Designing a nanobody against a DUF4240 domain-containing protein

The target is a DUF4240 domain-containing protein from Pseudomonadota: MAWTVFEYLYRDADNHKAFGKVALEGVGADADWSAALKKLDEELYFVAEQVGLPPLYDRLYRWSENAPTDSDHYWHEFIAISVLDESILPTDISPVGTTEAFLDRLMGVGSWNIRPS

The starting nanobody, numbered sequentially along its chain: QVQLQESGGGLVQAGGSLRLSCAASGRTSGIFEMGWYRQAPGKEREFVATITWSGSTNYADSVKGRFTISRDNAKNTVYLQMNSLKPEDTAVYYCAASTRYPARGTRLGESDVNYWGQGTQVTVSS

The two are predicted to dock like this:
């Protein structure tokens, strides 16, 4: 079994950063990834909840008095995808479903809700 | 695992052309970028060219305009067309492949390479 690791970050208004990695079962076709990554704003930005990924901003306010507020944007930034040859995930990477399901969710995003009100 | 097999190296006179091929085999799904590095005797291995799965290319300044990298995704093969060869192009050429795709605007770094070929010798005589 192969895993695809999706790496991303959240940056709050004060440039505090939280980094995340999630594992997706399987690899997905190169063309499917190419199409799906074009859905990201400027090929970089996305809202984690809209693609089924854990939001990272909660990690910042657990460690800081300057927790994100409702007026902070929800942009997360794509860092990288990597295919692992190993069937055993490192302990710092959580599985969140299949690559196919993730790509379907990303392709289905109509618009990014960066400031819900 | 992935295996990379280069071919097409050889001896050529300055000003001539060669076409290198690198065929990937094994579990080739998830190879997001492939490319070529070269190493001349007594020198550090240096970047030559890369191509991503989407067809974006990057070249070392020393080969721009003379070398062209291309990819046949159906065959999991990359090619390096080398024109206007110079004696300083003499080196062992290594195919490189990465299973990492970083966010836009990046090229394959040597530290991102997961698989290397055995290398093929290119010798350019003056």
């Amino acid at each position: 079994m192969a895993w695809t690791v999706f790496e991303y970050l959240y940056r709050d208004a004060d440039n505090h950063k939280a980094f995340g990695k999630v594992a997706l079962e399987g690899v997905g076709a190169d063309a499917d990834w190419s199409a799906a990554l074009k859905k990201l704003d400027e090929e970089l930005y996305f809202v984690a909840e809209q693609v089924g990924l854990p939001p990272l901003y909660d990690r910042l306010y657990r460690w800081s008095e300057n927790a994100p507020t409702d007026s902070d944007h929800y942009w997360h930034e794509f860092i990288a995808i990597s295919v692992l040859d190993e069937s055993i995930l490192p302990t710092d990477i959580s599985p969140v479903g299949t690559t196919e399901a993730f790509l379907d969710r990303l392709m289905g995003v109509g618009s990014w809700n960066i400031r819900p009100s | 695992q992935v295996q990379l097999q280069e071919s097409g190296g050889g001896l050529v006179q300055a000003g001539g052309s060669l076409r290198l091929s690198c065929a990937a085999s094994g579990r080739t799904s998830g190879i997001f970028e492939m490319g070529w590095y070269r190493q001349a005797p007594g020198k550090e291995r240096e970047f030559v060219a890369t191509i991503t799965w989407s067809g974006s290319t990057n070249y070392a300044d020393s080969v721009k305009g003379r070398f062209t990298i291309s990819r046949d995704n159906a065959k999991n093969t990359v090619y390096l067309q080398m024109n206007s060869l110079k004696p300083e192009d003499t080196a062992v050429y290594y195919c490189a492949a990465s299973t990492r795709y970083p966010a836009r605007g990046t090229r394959l770094g040597e530290s991102d390479v997961n698989y290397w070929g055995q290398g093929t010798q290119v010798t350019v005589s003056s």

All structures and outcomes here are computed predictions rather than measurements.

Round 1. Would the binder mutation Arg100→Asn make predicted binding better or worse? Result: far worse, so the starting design remains the current lead. Arg100, in the CDR3 loop, forms a salt bridge with target Glu7, hydrogen-bonds to target Ser82 and rests against target Ala80. With asparagine, the binder cannot be placed reliably on the target. A short, neutral side chain probably cannot replace arginine's reach and charge.

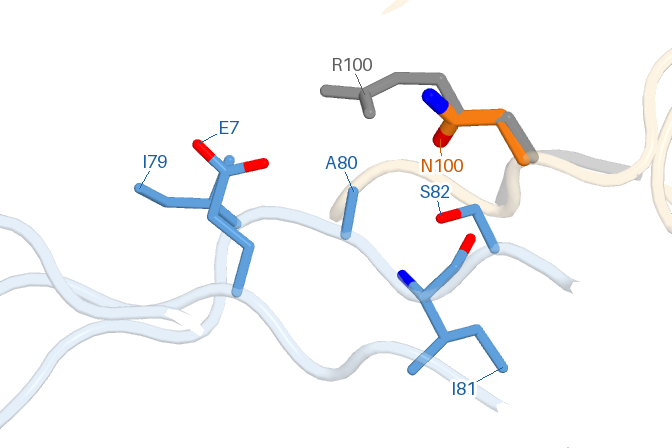
Arg100→Asn, with the old side chain gray, the new one orange, and target residues including Glu7, Ala80 and Ser82 blue. Dashes in these pictures mark polar contacts in a single prediction; the text goes by what most predictions agree on, which may be fewer bonds.

Round 2. How does Trp53→Met, in CDR2, fare against the current lead? Result: it is predicted to fare better and is carried forward. Methionine lies against the same target residues as tryptophan: Asp30, Trp33 and Ser34. Binder Gly30 gains a backbone hydrogen bond to target Asp30, while binder Arg100 and Arg104 lose some packing. A slimmer, flexible side chain may fit this helical surface more easily.

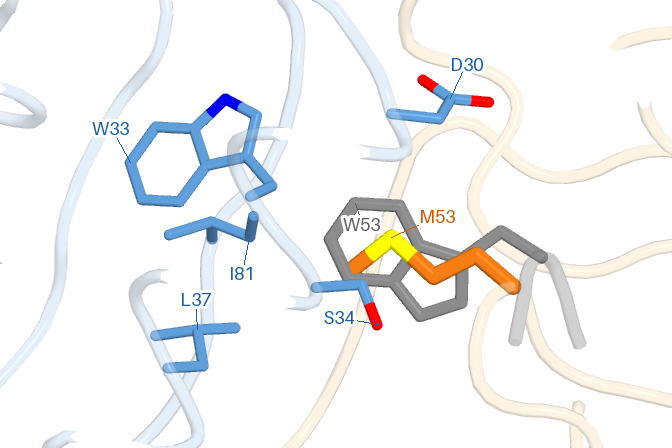
Trp53→Met beside target Asp30, Trp33 and Ser34.

Round 3. Does Arg100→Trp reduce the binder's hold on the target? Result: yes, the predicted hold is greatly reduced, and arginine stays. The links to target Glu7 and Ser82 vanish, and the binder docks differently, with tryptophan against a patch that includes target Val96, Phe102 and Arg105. As with asparagine, losing the charge that pairs with Glu7 is a likely cause.

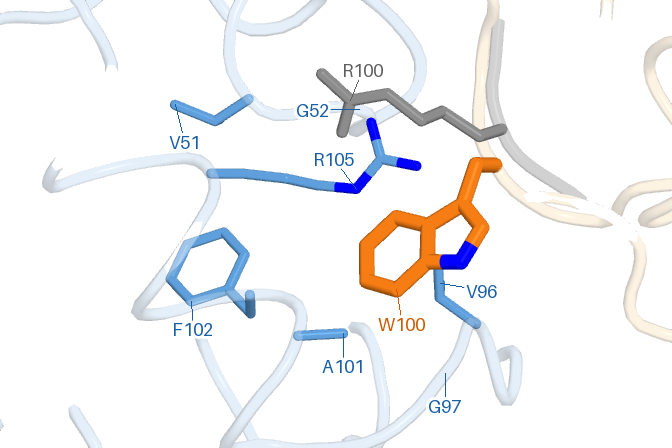
Arg100→Trp, with the binders superimposed, near target Gly52, Val96, Phe102 and Arg105.

Round 4. Would Met53→Arg bind better or worse than the current lead? Result: worse in the prediction, so methionine stays. Arginine still meets target Asp30 but leaves target Trp33 and Ser34. Asp30 also loses its hydrogen bond from binder Gly30 and its salt bridge with Arg71 of the binder's framework. A positive charge here may disturb the partners that Asp30 already has.

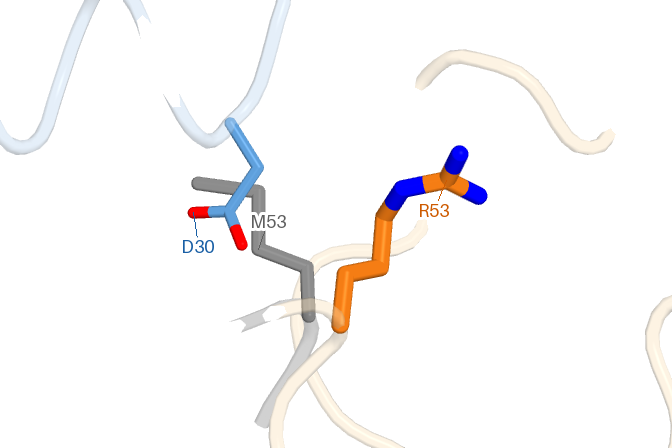
Met53→Arg, with the binders superimposed, beside target Asp30.

Round 5. How does Met53→Arg fare when paired with Pro102→Leu in CDR3? Result: the pair is predicted to fare far worse, and neither mutation is kept. Arg53 forms a salt bridge with target Asp30, but the contacts with target Trp33 and Ser34 go again, as do Asp30's links to binder Gly30 and Arg71. Leu102, like proline, only grazes the target strand around Ile79 and Ala80. The drop exceeds that of round 4, suggesting that leucine adds a cost in this pairing, though its contacts do not show why.

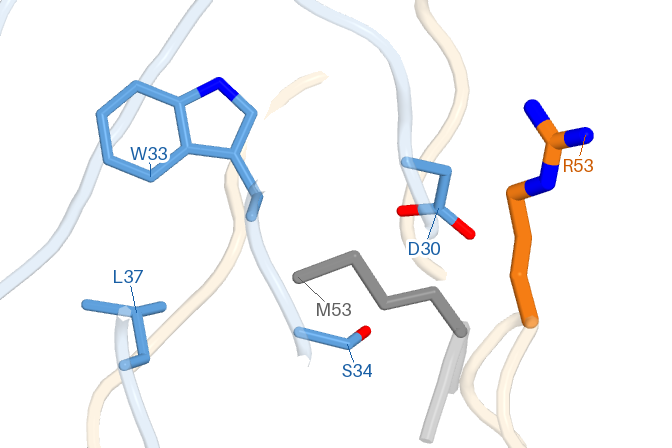
Met53→Arg with target Asp30, Trp33, Ser34 and Leu37.

Round 6. Does Phe32→Met, in CDR1, loosen the binder's hold? Result: yes, the modelled hold is much weaker, and phenylalanine stays. Its ring spans target Asp30, Trp33, Ile81 and Val83, bridging helix and strand, whereas methionine reaches only Ile81 and Val83. Binder Gly30 and Arg100 also lose their hydrogen bonds to target Asp30 and Ser82, respectively. A flexible chain may be a poor substitute for a flat ring here.

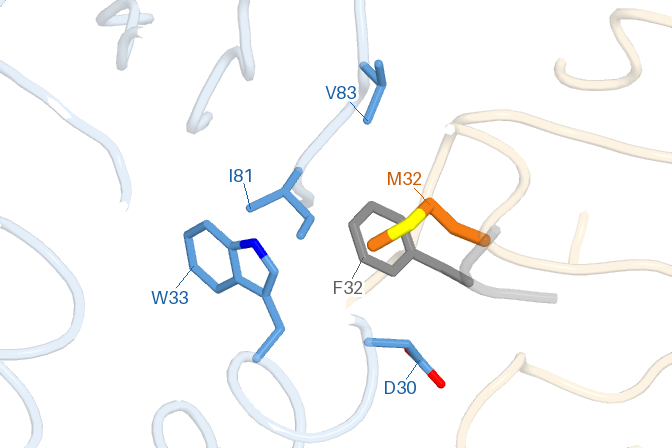
Phe32→Met among target Asp30, Trp33, Ile81 and Val83.

Round 7. Would Phe32→His bind better or worse than the current lead? Result: neither; predicted binding is about the same, and the lead is unchanged. Histidine keeps only target Ile81 among phenylalanine's neighbours, and binder Thr99 loses its backbone pairing with target Val83. Since histidine sheds packing too, lost contacts alone cannot explain methionine's result. The aromatic ring shape may be what matters.

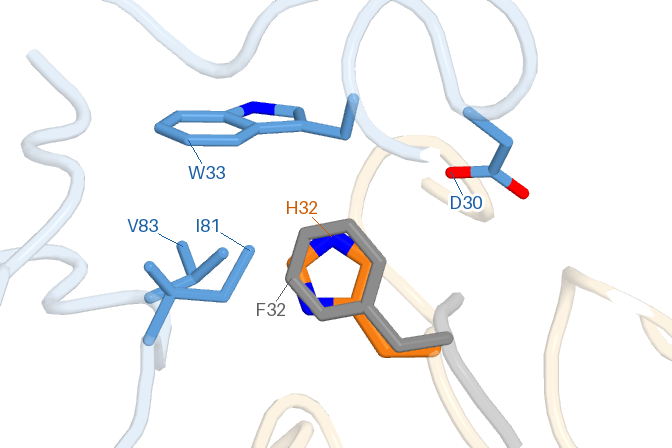
Phe32→His among target Asp30, Trp33, Ile81 and Val83.

Round 8. How does Met53→Leu compare with the current lead? Result: it is predicted to fare about equally, so methionine stays. Leucine keeps target Asp30 but gives up target Trp33 and Ser34, and the salt bridge from binder Arg71 disappears. Arginine at 53 incurs these losses too and does worse, which suggests that its charge or length is the trouble and that a medium-sized, nonpolar side chain suits the position.

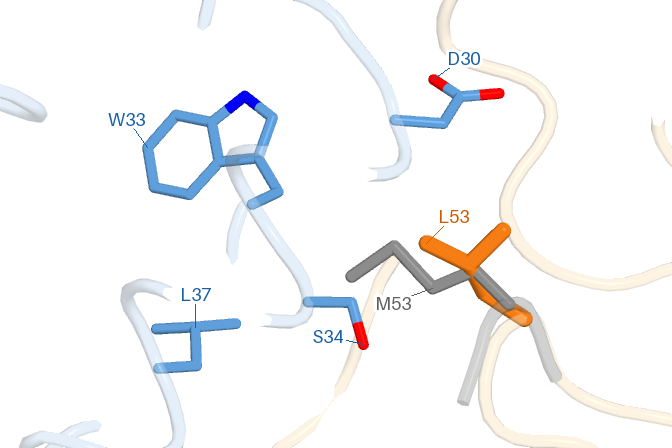
Met53→Leu with target Asp30, Trp33, Ser34 and Leu37.

Round 9. Does Ser29→Phe, in CDR1, weaken the hold on the target? Result: yes, the computed hold is reduced, and the mutation is dropped. Serine only brushes the target stretch from Val27 to Asp30. Phenylalanine settles against Val27, but binder Arg71 loses its salt bridge with target Asp30, and binder Tyr101 loses contact with target Phe78. The added bulk may shift the binder enough to outweigh the new packing.

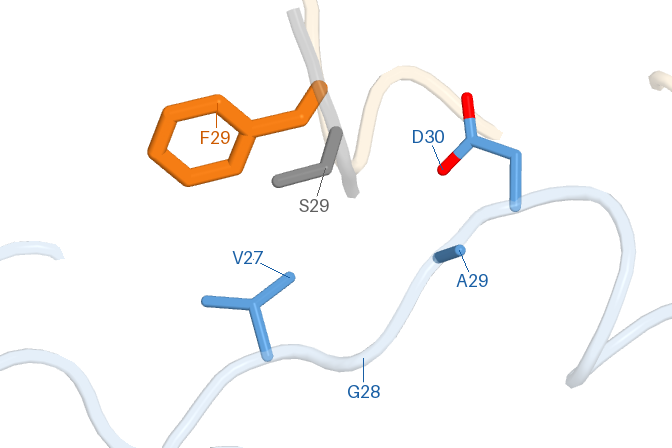
Ser29→Phe beside target Val27, Gly28, Ala29 and Asp30.

Round 10. Would Ser29→Asp bind better or worse than the current lead? Result: better, by prediction, and it becomes the current lead. Where serine makes only glancing contact, aspartate sits close to target Asp30, an arrangement of like charges that would normally repel. Binder Arg100 regains contact with target Ala80, but that also happens in variants that do worse. The contacts do not explain this gain.

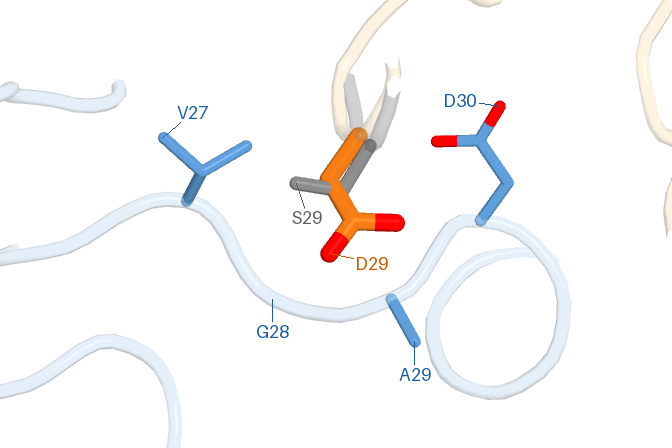
Ser29→Asp beside target Val27, Gly28, Ala29 and Asp30.

Round 11. How does Arg104→Asp, in CDR3, fare against the target? Result: about as well as the current lead in the prediction, and arginine stays. Arg104 forms a salt bridge with target Glu42 and leans on target Leu44, while aspartate finds no lasting partner. Since reversing the charge makes so little difference, this salt bridge probably contributes little, as is common for ion pairs exposed to water.

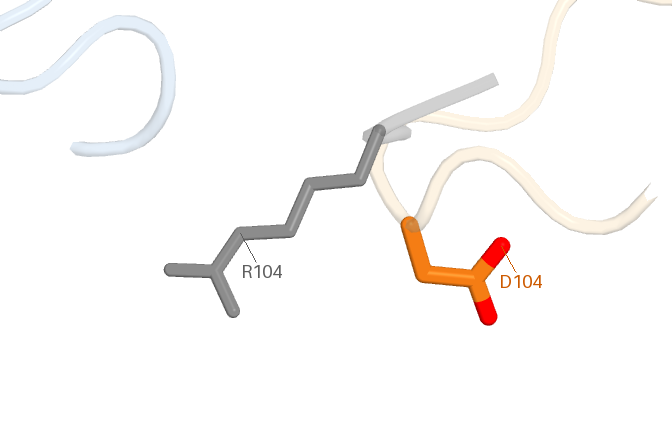
Arg104→Asp, with the binders superimposed and no target residue near enough to be drawn.

Round 12. Do Thr99→Gly and Ala103→Asp, both in CDR3, together reduce the binder's hold? Result: yes, the predicted hold falls sharply, and both are discarded. In the current lead, Thr99 nestles against target Val83 and Ala103 against target Phe78 and Ile79, with backbone hydrogen bonds to Val83 and Ile79. The variant yields no trustworthy docked structure. Glycine may loosen the loop, and aspartate may force a charge against nonpolar residues, but their effects cannot be separated.

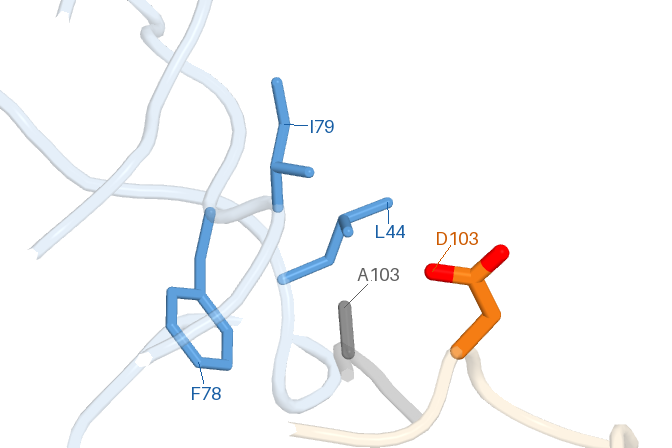
Ala103→Asp, overlaid on the earlier design, near target Leu44, Phe78 and Ile79.

Round 13. Would Phe32→Tyr improve or worsen binding? Result: neither; computed binding is about the same, and phenylalanine stays. Tyrosine preserves the ring's packing and adds hydrogen bonds to target Trp33 and the backbone of target Gly28. Meanwhile, binder Gly30 loses its bond to target Asp30, and binder Met53 leaves target Ser34. Gains and losses may cancel, and the outcome again fits a preference for a ring.

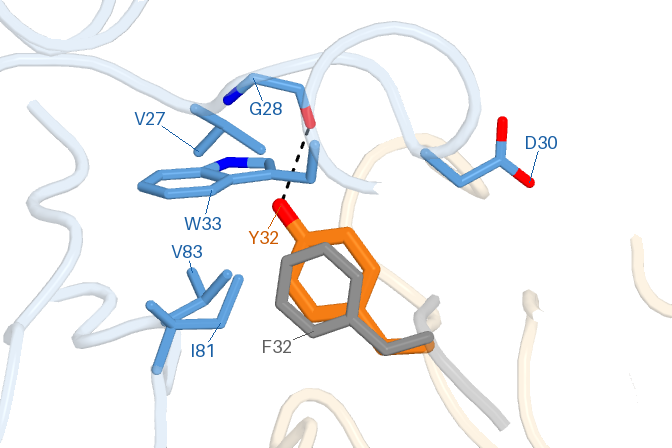
Phe32→Tyr with target Gly28, Asp30, Trp33, Ile81 and Val83.

Round 14. How does Asp29→Gly fare against the current lead? Result: about equally in the prediction, so aspartate stays. Glycine removes the like charge beside target Asp30 and only skims that residue and target Val27 and Gly28. The gain in round 10 therefore seems not to require a negative charge. Aspartate and glycine may both favor a useful turn in the loop.

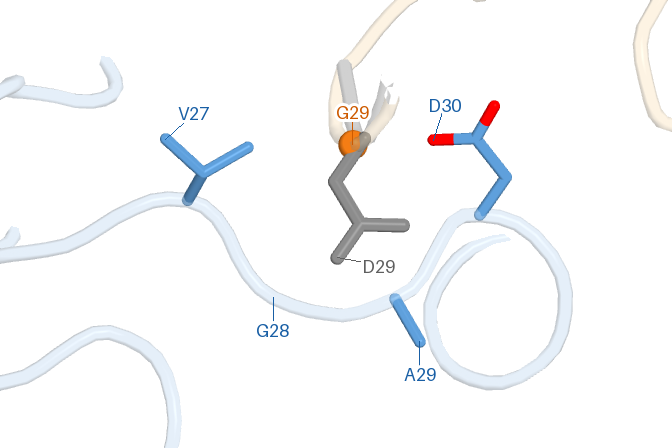
Asp29→Gly beside target Val27, Gly28, Ala29 and Asp30.

Round 15. Does Met53→Arg, together with Thr106→Ser in CDR3, weaken the hold? Result: yes, the modelled hold is reduced, and neither is kept. Arg53 trades contact with target Trp33 and Ser34 for a salt bridge with target Asp30, which again loses binder Gly30 and Arg71. Neither threonine nor serine at 106 touches the target consistently. Given round 4, arginine is the likelier cause.

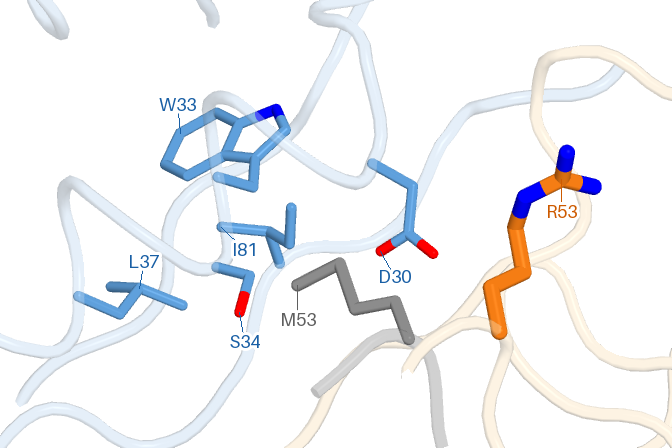
Met53→Arg with target Asp30, Trp33, Ser34, Leu37 and Ile81.

Round 16. Would Ile31→Val in CDR1, combined with Pro102→Val, bind better or worse? Result: it is predicted to bind better, and both mutations are kept. Before and after, binder position 31 only grazes target Asp30, and position 102 the target strand around Ile79 and Ala80. Binder Asp29 now rests against target Gly28 and Ala29, while binder Thr99 and Tyr115 lose hydrogen bonding to target Val83 and Asp85, though Thr99 keeps its backbone pairing. The loops may settle differently, but the contacts give no clear explanation, and neither mutation can be credited alone.

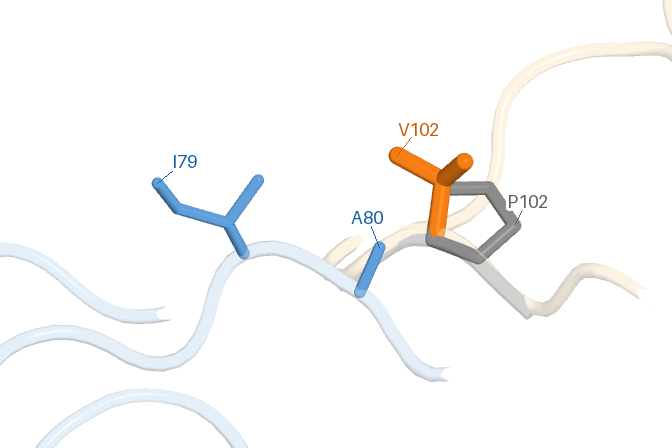
Pro102→Val beside target Ile79 and Ala80.

The best design overall comes from round 16. It carries Ser29→Asp, Ile31→Val, Trp53→Met and Pro102→Val, has a confidently modelled interface, and is predicted to bind far better than the starting nanobody.

Its sequence is: QVQLQESGGGLVQAGGSLRLSCAASGRTDGVFEMGWYRQAPGKEREFVATITMSGSTNYADSVKGRFTISRDNAKNTVYLQMNSLKPEDTAVYYCAASTRYVARGTRLGESDVNYWGQGTQVTVSS

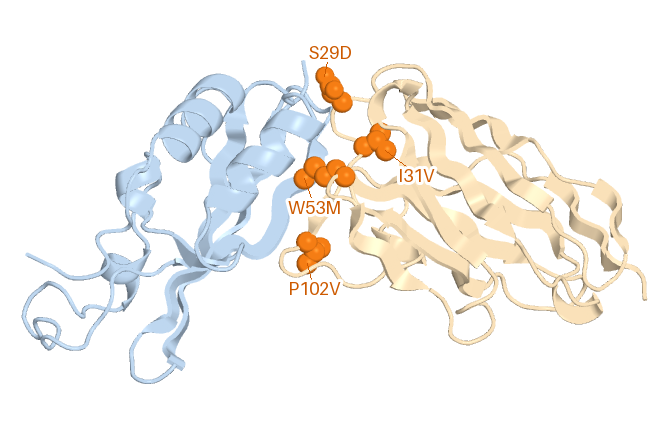
The final complex, with the target pale blue, the binder pale orange and the side chains that differ from the start as orange spheres.

The predictions favor a binder whose CDR3 runs along the target strand from Phe78 to Val83. Binder Thr99, Tyr101 and Ala103 pair their backbones with target Val83, Ile81 and Ile79, and their uncharged side chains cover nonpolar surface. Binder position 100 favors arginine, which reaches target Glu7 and Ser82. The salt bridge from binder Arg104 appears dispensable, while that between binder Arg27 and target Asp85 is untested.

Near the target helix, the predictions favor an aromatic ring at binder position 32, a medium-sized nonpolar residue such as methionine or leucine at 53, and aspartate or glycine at 29. Valines at 31 and 102 are favored as a pair. The predictions count against asparagine or tryptophan at 100, methionine at 32, phenylalanine at 29, and glycine at 99 combined with aspartate at 103. They also disfavor arginine at 53, especially alongside leucine at 102, even when it forms a salt bridge with target Asp30.